# Reading a nanobody interface on a DUF2314 protein

The starting design is a nanobody (VHH) of 116 residues, modelled against a DUF2314 domain-containing protein from Rhodobacterales. It sits across a patch of target loops and neighbouring strands, using all three of its binding loops (CDR1, CDR2 and CDR3).

Target sequence: MLCKTPLRIAAALALCLSSGPLAAQDPVVNFSPEDAEMSAAIEEARSHLDFVLARLTTDDGGLHPALNLKARLPVDHFDVDDEVIWVEHVALSEDGRFTGKLANDPAYLPGLSLGDTVSFERDQIADWSVLSTDGRMYGHYTTRVMLPHLSRSEAEQVGDLLSPDPIPEAWR

Starting nanobody: EVKLVESGGGLVQPGGSLRLSCAASGSISDFDFMGWYRQTPGKQRDLVADISSDDLKFYGDSVKGRFTISRDNTKNTVYLQMNSLKPEDTAVYYCYGFSRRRKFYWGQGTQVTVSS

The two are predicted to dock like this:
């Protein structure tokens, strides 16, 4: 008997895009782990990770707060294996683990909320984001795949903030 | 509604020094980071320096070792000490802050001119 458990990755949009009352939770899009477009986006984001981390290292040896990381966190849920969620205020500890604060309320991580501290390994990183002084977001490879799954209003708001090129010109 | 006001710009000879100030109308502890960018005529704006709420400091390559950023939470002000100024530092310097609500705030700019 082939019994396939529906395996989905929940990916949350990291940005608060509204100046008014927010919904109880940011939009969540579920993807299969075998989704080719999402998997390719994760691999592309990760291919730049060494460079991005080095570029955003402050002169004090910490990580610049303009850097966000998207972490794959395992969940105990019948239908979802992992939640991929943005983490802000990221630091790298001496043991090689990353720590930071959840930038969204999770959908599938009971006991955790916006602003709570989480810890994760480098191989759990699925995406990165850098907000530039030009007002645009760079990276966001998984977000670009999520856009067609958002409402038109949400996709336009997020899309207006994204740089057309995920890599800043100044980094080339 | 926080406002950022720069001061301290002016004309200085090469090798001279200036200190820029950016006063916020609200608490600067509400910003994840604050700093300066500069606009040179005909070019895109460049990051000069910024400082996080945890005092992590980031400098552009062209100013490292010459400029020092600092902040004073009691005065809600961020400072940029600019030493060993060069003609290529001539620009309009804009203060900015990035809030915890992920919104940028901008000052009006102050002119720095380095010329003999």
């Amino acid at each position: 008997m082939l019994c396939k458990t529906p395996l989905r990755i929940a990916a949350a949009l990291a940005l608060c895009l509204s100046s008014g009352p927010l919904a109880a939770q940011d939009p969540v899009v579920n993807f299969s782990p075998e989704d080719a477009e999402m998997s390719a986006a994760i691999e592309e984001a990760r291919s730049h990770l060494d460079f991005v981390l080095a570029r955003l290292t402050t002169d004090d040896g910490g990580l610049h707060p303009a850097l966000n990381l998207k972490a794959r966190l395992p969940v105990d849920h019948f239908d979802v294996d992992d939640e991929v969620i943005w983490v802000e205020h990221v630091a790298l500890s001496e043991d090689g683990r990353f720590t930071g604060k959840l930038a969204n309320d999770p959908a599938y991580l009971p006991g955790l909320s916006l602003g709570d501290t989480v810890s994760f390994e480098r191989d759990q990183i699925a995406d990165w984001s850098v907000l530039s002084t030009d007002g645009r977001m760079y990276g966001h490879y998984t977000t670009r795949v999520m856009l067609p799954h958002l409402s038109r209003s949400e996709a336009e708001q997020v899309g207006d903030l994204l740089s057309p090129d995920p890599i800043p010109e100044a980094w080339r | 509604e926080v406002k950022l006001v720069e001061s301290g710009g002016g004309l200085v000879q090469p090798g001279g020094s200036l200190r820029l100030s950016c006063a916020a109308s609200g608490s600067i502890s509400d910003f994840d980071f604050m700093g300066w960018y500069r606009q040179t005529p005909g070019k895109q704006r460049d990051l000069v320096a910024d400082i996080s709420s945890d005092d992590l400091k980031f400098y552009g390559d062209s100013v490292k070792g010459r400029f020092t950023i600092s902040r004073d939470n009691t005065k809600n002000t961020v400072y940029l000490q600019m030493n060993s100024l060069k003609p290529e530092d001539t620009a309009v310097y804009y203060c900015y802050g990035f809030s915890r609500r992920r919104k940028f705030y901008w000052g009006q700019g102050t002119q720095v001119t380095v010329s003999s």

All structures here are predicted, and effects on binding are computed from them rather than measured. Numbering is sequential along each chain and follows no antibody scheme.

In CDR1, binder Phe33 rests on target His64, Pro65 and Ala66, while binder Asp32 hydrogen-bonds to target His89. CDR2 follows the target stretch from Thr58 to Pro65, with binder Asp50 and Phe58 both meeting target His64. In CDR3, binder Tyr96, Phe98 and Phe104 cover target Leu131 to Thr133. Salt bridges join binder Lys64 to target Asp59 and binder Arg102 to target Glu88.

## 1. Phe104→Tyr

Problem: What does Phe104→Tyr, in CDR3, do to the starting design?

Solution: Predicted affinity rises sharply, and this mutant becomes the running best. Tyrosine keeps the ring's packing against target Leu131, Ser132 and Thr133 and adds a hydrogen bond to the Leu131 backbone. That bond probably explains the gain, outweighing the lost contact between binder Tyr96 and target Thr133.

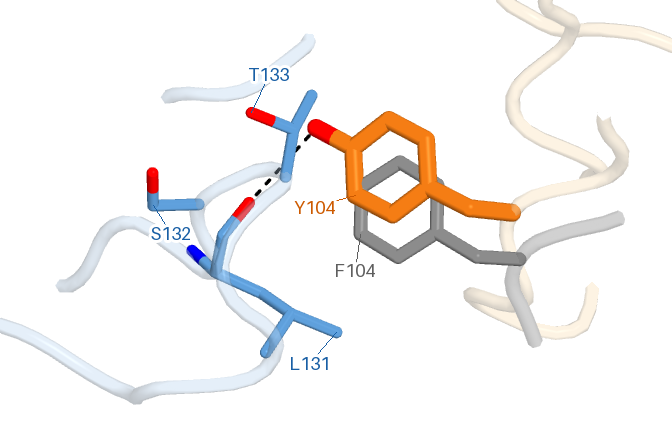
Phe104→Tyr is shown with the old side chain in gray, the new one in orange, and target Leu131, Ser132 and Thr133 in blue. These views use one predicted model apiece and draw its polar contacts as dashes; a bond that most other predictions lack is treated as absent in the text.

## 2. Tyr59→His

Problem: How does the running best respond to Tyr59→His in CDR2?

Solution: The replacement is expected to reduce affinity. Histidine keeps the backbone hydrogen bond to target Asp59 and adds another, but gives up tyrosine's packing on that residue. Despite gains farther away, binder Lys57 loses a hydrogen bond to target Asp60, and binder Phe58 leaves target Thr57. The larger ring may help seat CDR2.

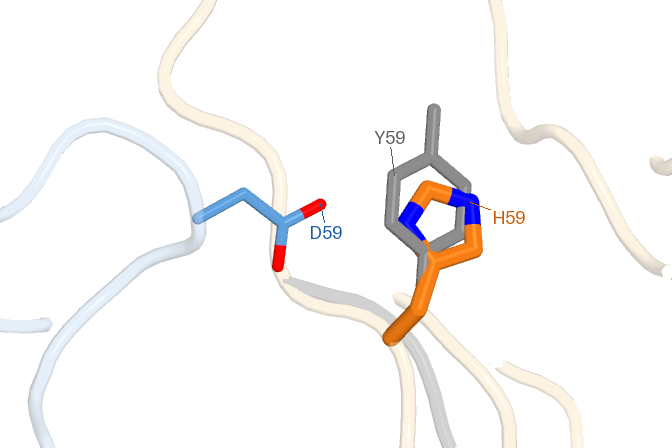
Tyr59→His is shown beside target Asp59.

## 3. Ser52→Asn

Problem: What follows when Ser52→Asn puts an amide into CDR2?

Solution: The calculation strongly disfavors it. Serine lies against target Pro65, whereas the mutant cannot be placed reliably on the target. Asparagine may be too large for the space, though there are no new contacts to confirm this.

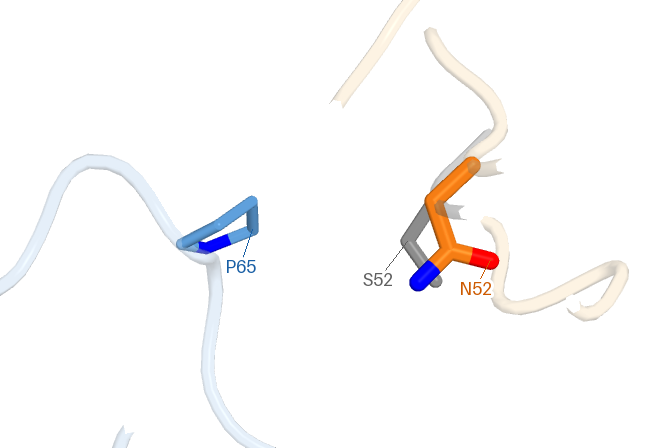
Ser52→Asn is shown beside target Pro65.

## 4. Tyr59→Arg

Problem: Tyr59→Arg brings a positive charge to CDR2. How does this mutant fare?

Solution: Predicted affinity falls. Arginine forms a salt bridge with target Asp59, in place of tyrosine's packing and backbone hydrogen bond. Both histidine and arginine trade packing for a polar contact, which suggests that the tyrosine's fit is worth more here.

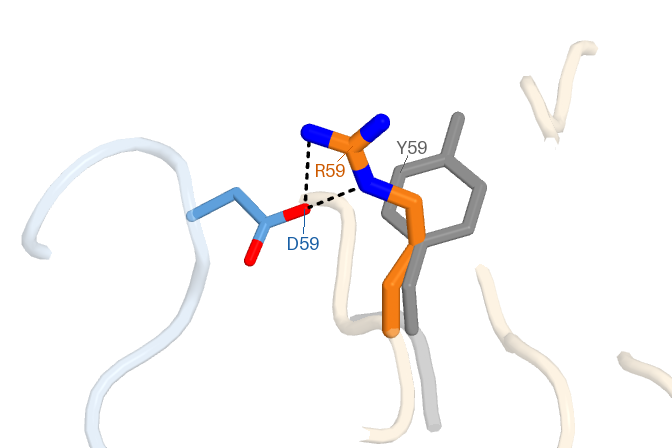
Tyr59→Arg appears with target Asp59.

## 5. Phe33→Trp

Problem: What is the effect of enlarging a CDR1 ring with Phe33→Trp?

Solution: Predicted affinity drops steeply. Phenylalanine spans target His64, Pro65 and Ala66, and with tryptophan no dependable binding arrangement emerges. The double ring probably does not fit this part of the loop.

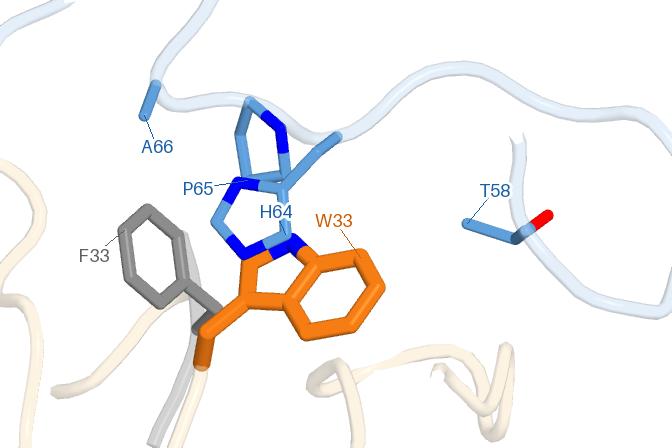
Phe33→Trp is drawn with target Thr58, His64, Pro65 and Ala66.

## 6. Phe58→Asp

Problem: How does Phe58→Asp, in CDR2, compare with the running best?

Solution: It is heavily disfavored by the calculation. In the running best, the ring lies on target Thr57, Thr58 and His64, while the mutant's placement is uncertain. Aspartate removes a broad nonpolar surface and could bring negative charge near target Asp59, and either might contribute.

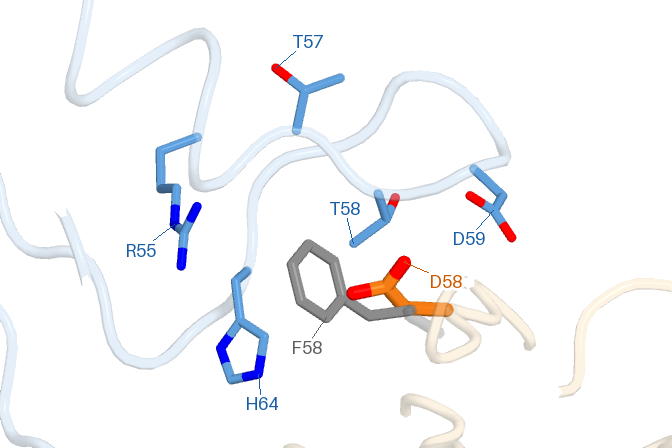
Phe58→Asp is drawn with target Arg55, Thr57, Thr58, Asp59 and His64.

## 7. Leu56→Ser

Problem: Leu56→Ser makes a CDR2 side chain small and polar. Which way does the prediction move?

Solution: The replacement is expected to enhance affinity, and it joins Tyr104 in the running best. Leucine lies against target Thr58, Asp60 and Gly62. Serine keeps the Thr58 contact and hydrogen-bonds to Asp60, so a compact hydroxyl side chain seems to suit this acidic loop.

Other contacts move too. A backbone hydrogen bond from binder Lys57 switches from target Asp60 to Asp59, binder Gln44 reaches target Glu169, and binder Ser52 and Tyr59 lose their packing.

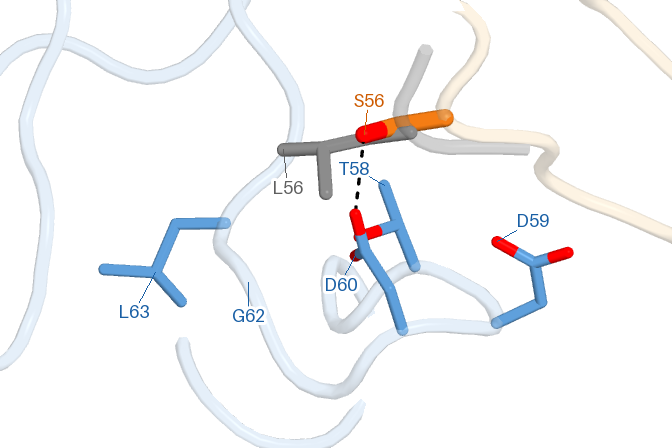
Leu56→Ser is shown among target Thr58, Asp59, Asp60, Gly62 and Leu63.

## 8. Phe33→Trp

Problem: With binder Ser56 now in place, what does Phe33→Trp do?

Solution: Predicted affinity again falls sharply. Phenylalanine still covers target His64, Pro65 and Ala66, and tryptophan again leaves the complex without a trustworthy pose. The change in CDR2 apparently makes no room for a bigger ring.

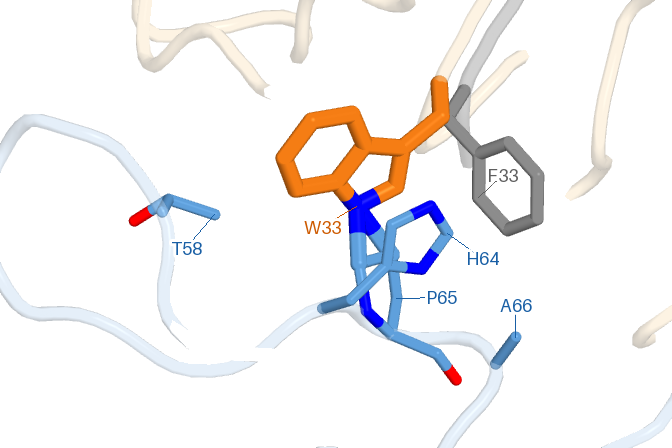
Phe33→Trp appears beside target Thr58, His64, Pro65 and Ala66.

## 9. Phe58→Leu

Problem: What happens when Phe58→Leu swaps a CDR2 ring for a branched hydrocarbon?

Solution: Predicted affinity is about unchanged, and the running best keeps phenylalanine. The ring touches target Leu56, Thr57, Thr58 and His64, whereas leucine reaches only His64. Binder Ser56 loses its hydrogen bond and binder Asp54 nears the like-charged target Asp60. In possible compensation, binder Gln44 hydrogen-bonds to target Glu169 and binder Ser52 regains target Pro65. Set beside the aspartate result, this suggests that nonpolar character matters more than aromaticity.

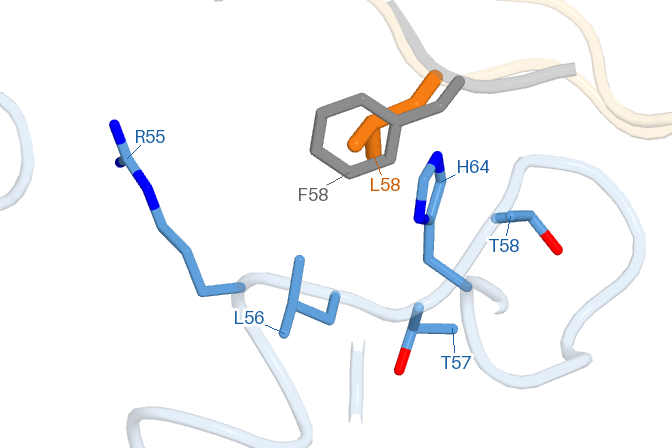
Phe58→Leu is shown with target Arg55, Leu56, Thr57, Thr58 and His64.

## 10. Phe31→Ile

Problem: How does the calculation treat Phe31→Ile in CDR1?

Solution: It strongly disfavors the mutant. Neither side chain makes a lasting target contact, and binder Gln44 even gains a hydrogen bond to the backbone of target Ala170. The contacts do not explain the loss, although phenylalanine might support the shape of CDR1.

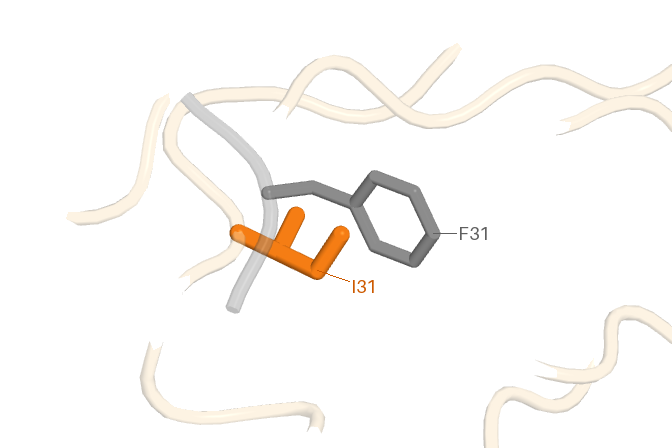
Phe31→Ile is shown with no target residue close enough to draw.

## 11. Ser56→Thr

Problem: Ser56→Thr adds one methyl group in CDR2. What is the result?

Solution: It is expected to reduce affinity greatly. Like serine, threonine touches target Thr58 and hydrogen-bonds to target Asp60, so the contacts offer no explanation. Since serine also outdoes leucine, small size or a lack of branching may matter alongside the hydroxyl.

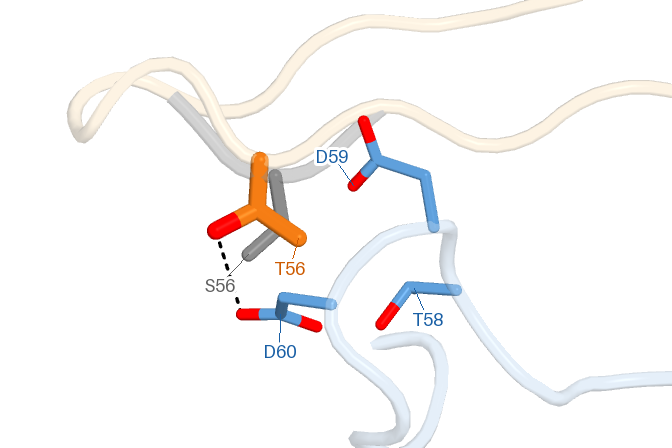
Ser56→Thr is drawn beside target Thr58, Asp59 and Asp60.

## 12. Lys103→His

Problem: What does Lys103→His do in CDR3?

Solution: Predicted affinity falls a long way. Lysine only grazes target Ser18, yet the histidine mutant has no reliable docked position. So faint a contact cannot readily account for this, and an effect on CDR3 conformation is possible.

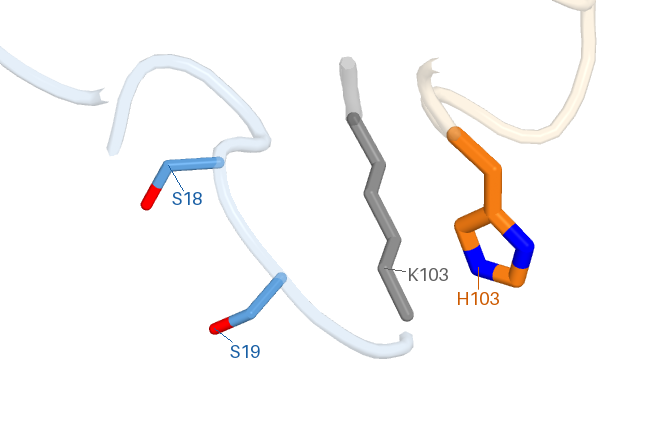
Lys103→His is shown near target Ser18 and Ser19.

## 13. Lys103→Arg

Problem: How does Lys103→Arg fare at the same position?

Solution: The calculation finds little difference, so lysine stays. Arginine makes no persistent contact in place of lysine's brush with target Ser18, and binder Phe58 slips off target Thr58. A long, positive side chain seems sufficient, even without a partner on the target.

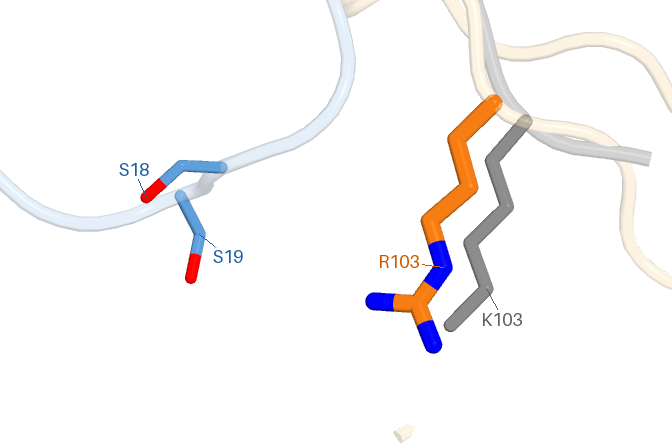
Lys103→Arg appears near target Ser18 and Ser19.

## 14. Ser53→Thr

Problem: What comes of the CDR2 replacement Ser53→Thr?

Solution: Predicted affinity holds roughly level, and the replacement is not carried forward. Neither residue steadily engages the target, so the added methyl group probably has room here.

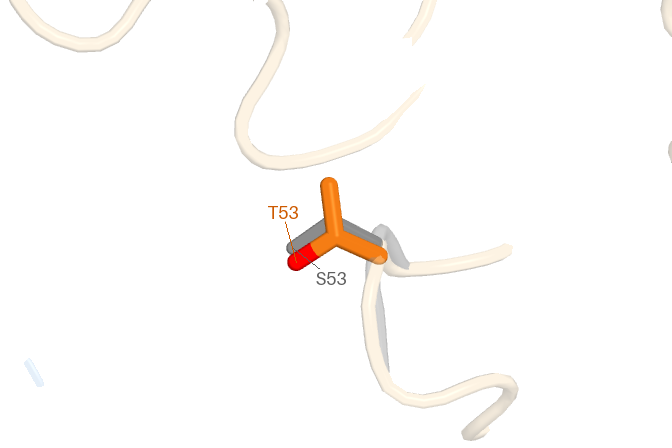
Ser53→Thr is shown with no target residue near enough to include.

## 15. Lys103→Glu

Problem: Lys103→Glu reverses a charge in CDR3. How does the prediction respond?

Solution: The mutant is strongly disfavored. Glutamate holds no target contact, and binder Phe58 loses target Thr58. Arginine shows the same pattern without the penalty, so the contacts do not explain it, and charge or side-chain length is a likelier cause.

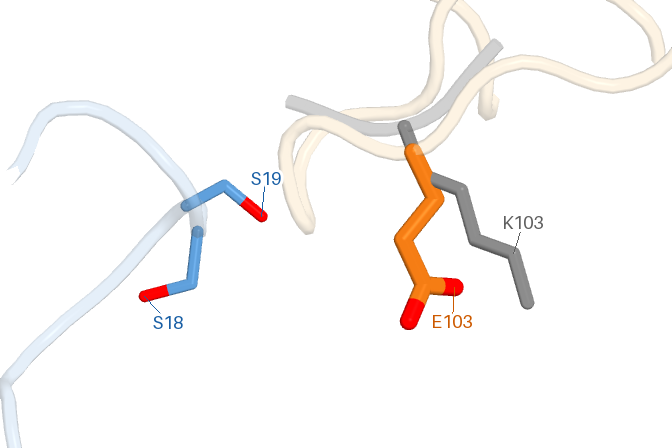
Lys103→Glu is drawn with target Ser18 and Ser19.

## 16. Tyr96→Gly

Problem: What is the outcome of Tyr96→Gly, at the base of CDR3?

Solution: The replacement is expected to reduce affinity. In the running best, tyrosine again leans on target Thr133, a contact glycine does not keep. Binder Tyr37 picks up that residue, but binder Arg45 loses its hydrogen bond to the Thr133 backbone and its packing on target Asp134. Binder Gln44 also leaves target Glu169. The ring may help position the neighbouring framework against the target.

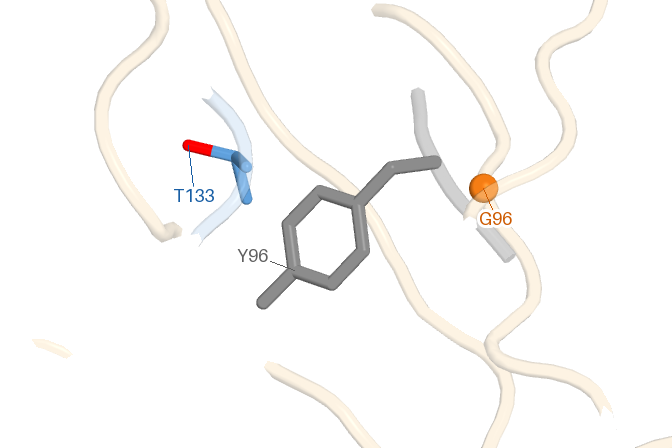
Tyr96→Gly is shown beside target Thr133.

## 17. Lys103→Pro

Problem: How does Lys103→Pro, in CDR3, compare with the running best?

Solution: Predicted affinity is far lower. The light touch on target Ser18 disappears and the nanobody shifts. Binder Tyr37 gains target Thr133, while binder Gln44 and Phe58 lose target Glu169 and Thr58, respectively. Proline removes the positive charge and constrains the backbone next to binder Tyr104, and either could disturb the loop.

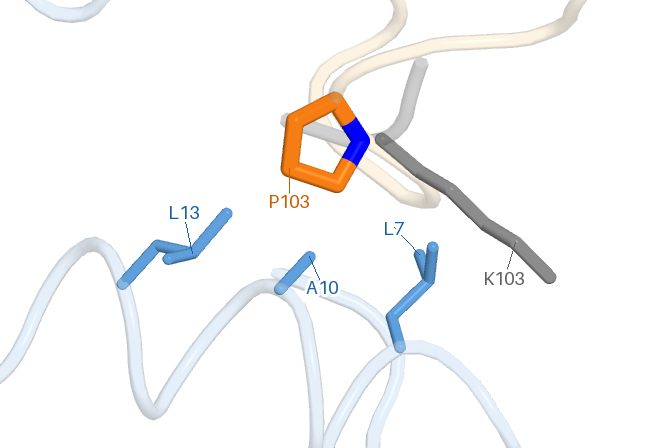
Lys103→Pro is shown with the old binder laid onto the new pose, alongside target Leu7, Ala10 and Leu13.

## The resulting design and what the target wants

The overall best design is mutant 7, which carries Phe104→Tyr + Leu56→Ser. The calculation favors it strongly over the start, and its interface is predicted with moderate confidence.

Final nanobody: EVKLVESGGGLVQPGGSLRLSCAASGSISDFDFMGWYRQTPGKQRDLVADISSDDSKFYGDSVKGRFTISRDNTKNTVYLQMNSLKPEDTAVYYCYGFSRRRKYYWGQGTQVTVSS

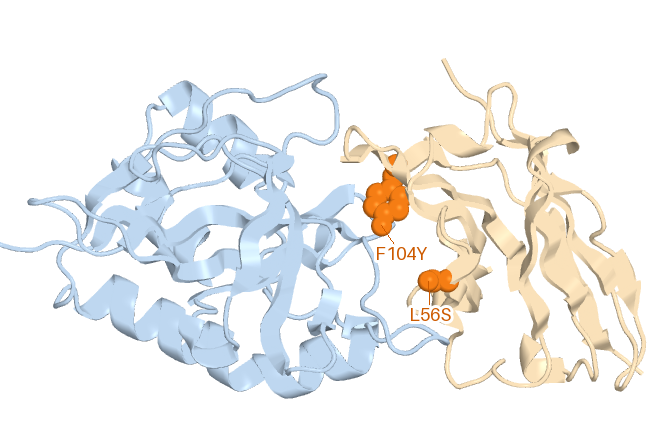
The whole final complex is shown with the target in pale blue, the binder in pale orange, and the side chains that differ from the start as orange spheres.

Over target Leu131 to Thr133, the predictions favor aromatic cover combined with hydrogen bonds to the target backbone. Binder Tyr104 supplies both, supported by Tyr96, Phe98 and the framework residues Trp106 and Arg45.

Around target His64, they favor phenylalanine at binder position 33 and a nonpolar residue, phenylalanine or leucine, at position 58. Binder Asp50 and Asp32 hydrogen-bond to target His64 and His89, although no mutant tests them. Along target Thr58 to Asp60, the preferred binder has a small serine at position 56, backbone hydrogen bonds from Lys57, and tyrosine retained at position 59.

The predictions argue against binder Trp33, Asn52, Thr56, Asp58 and Gly96, and against histidine or arginine at position 59, even though these add polar contacts. They also favor keeping binder Phe31 and a lysine or arginine at position 103, residues that appear to matter despite making little or no contact with the target.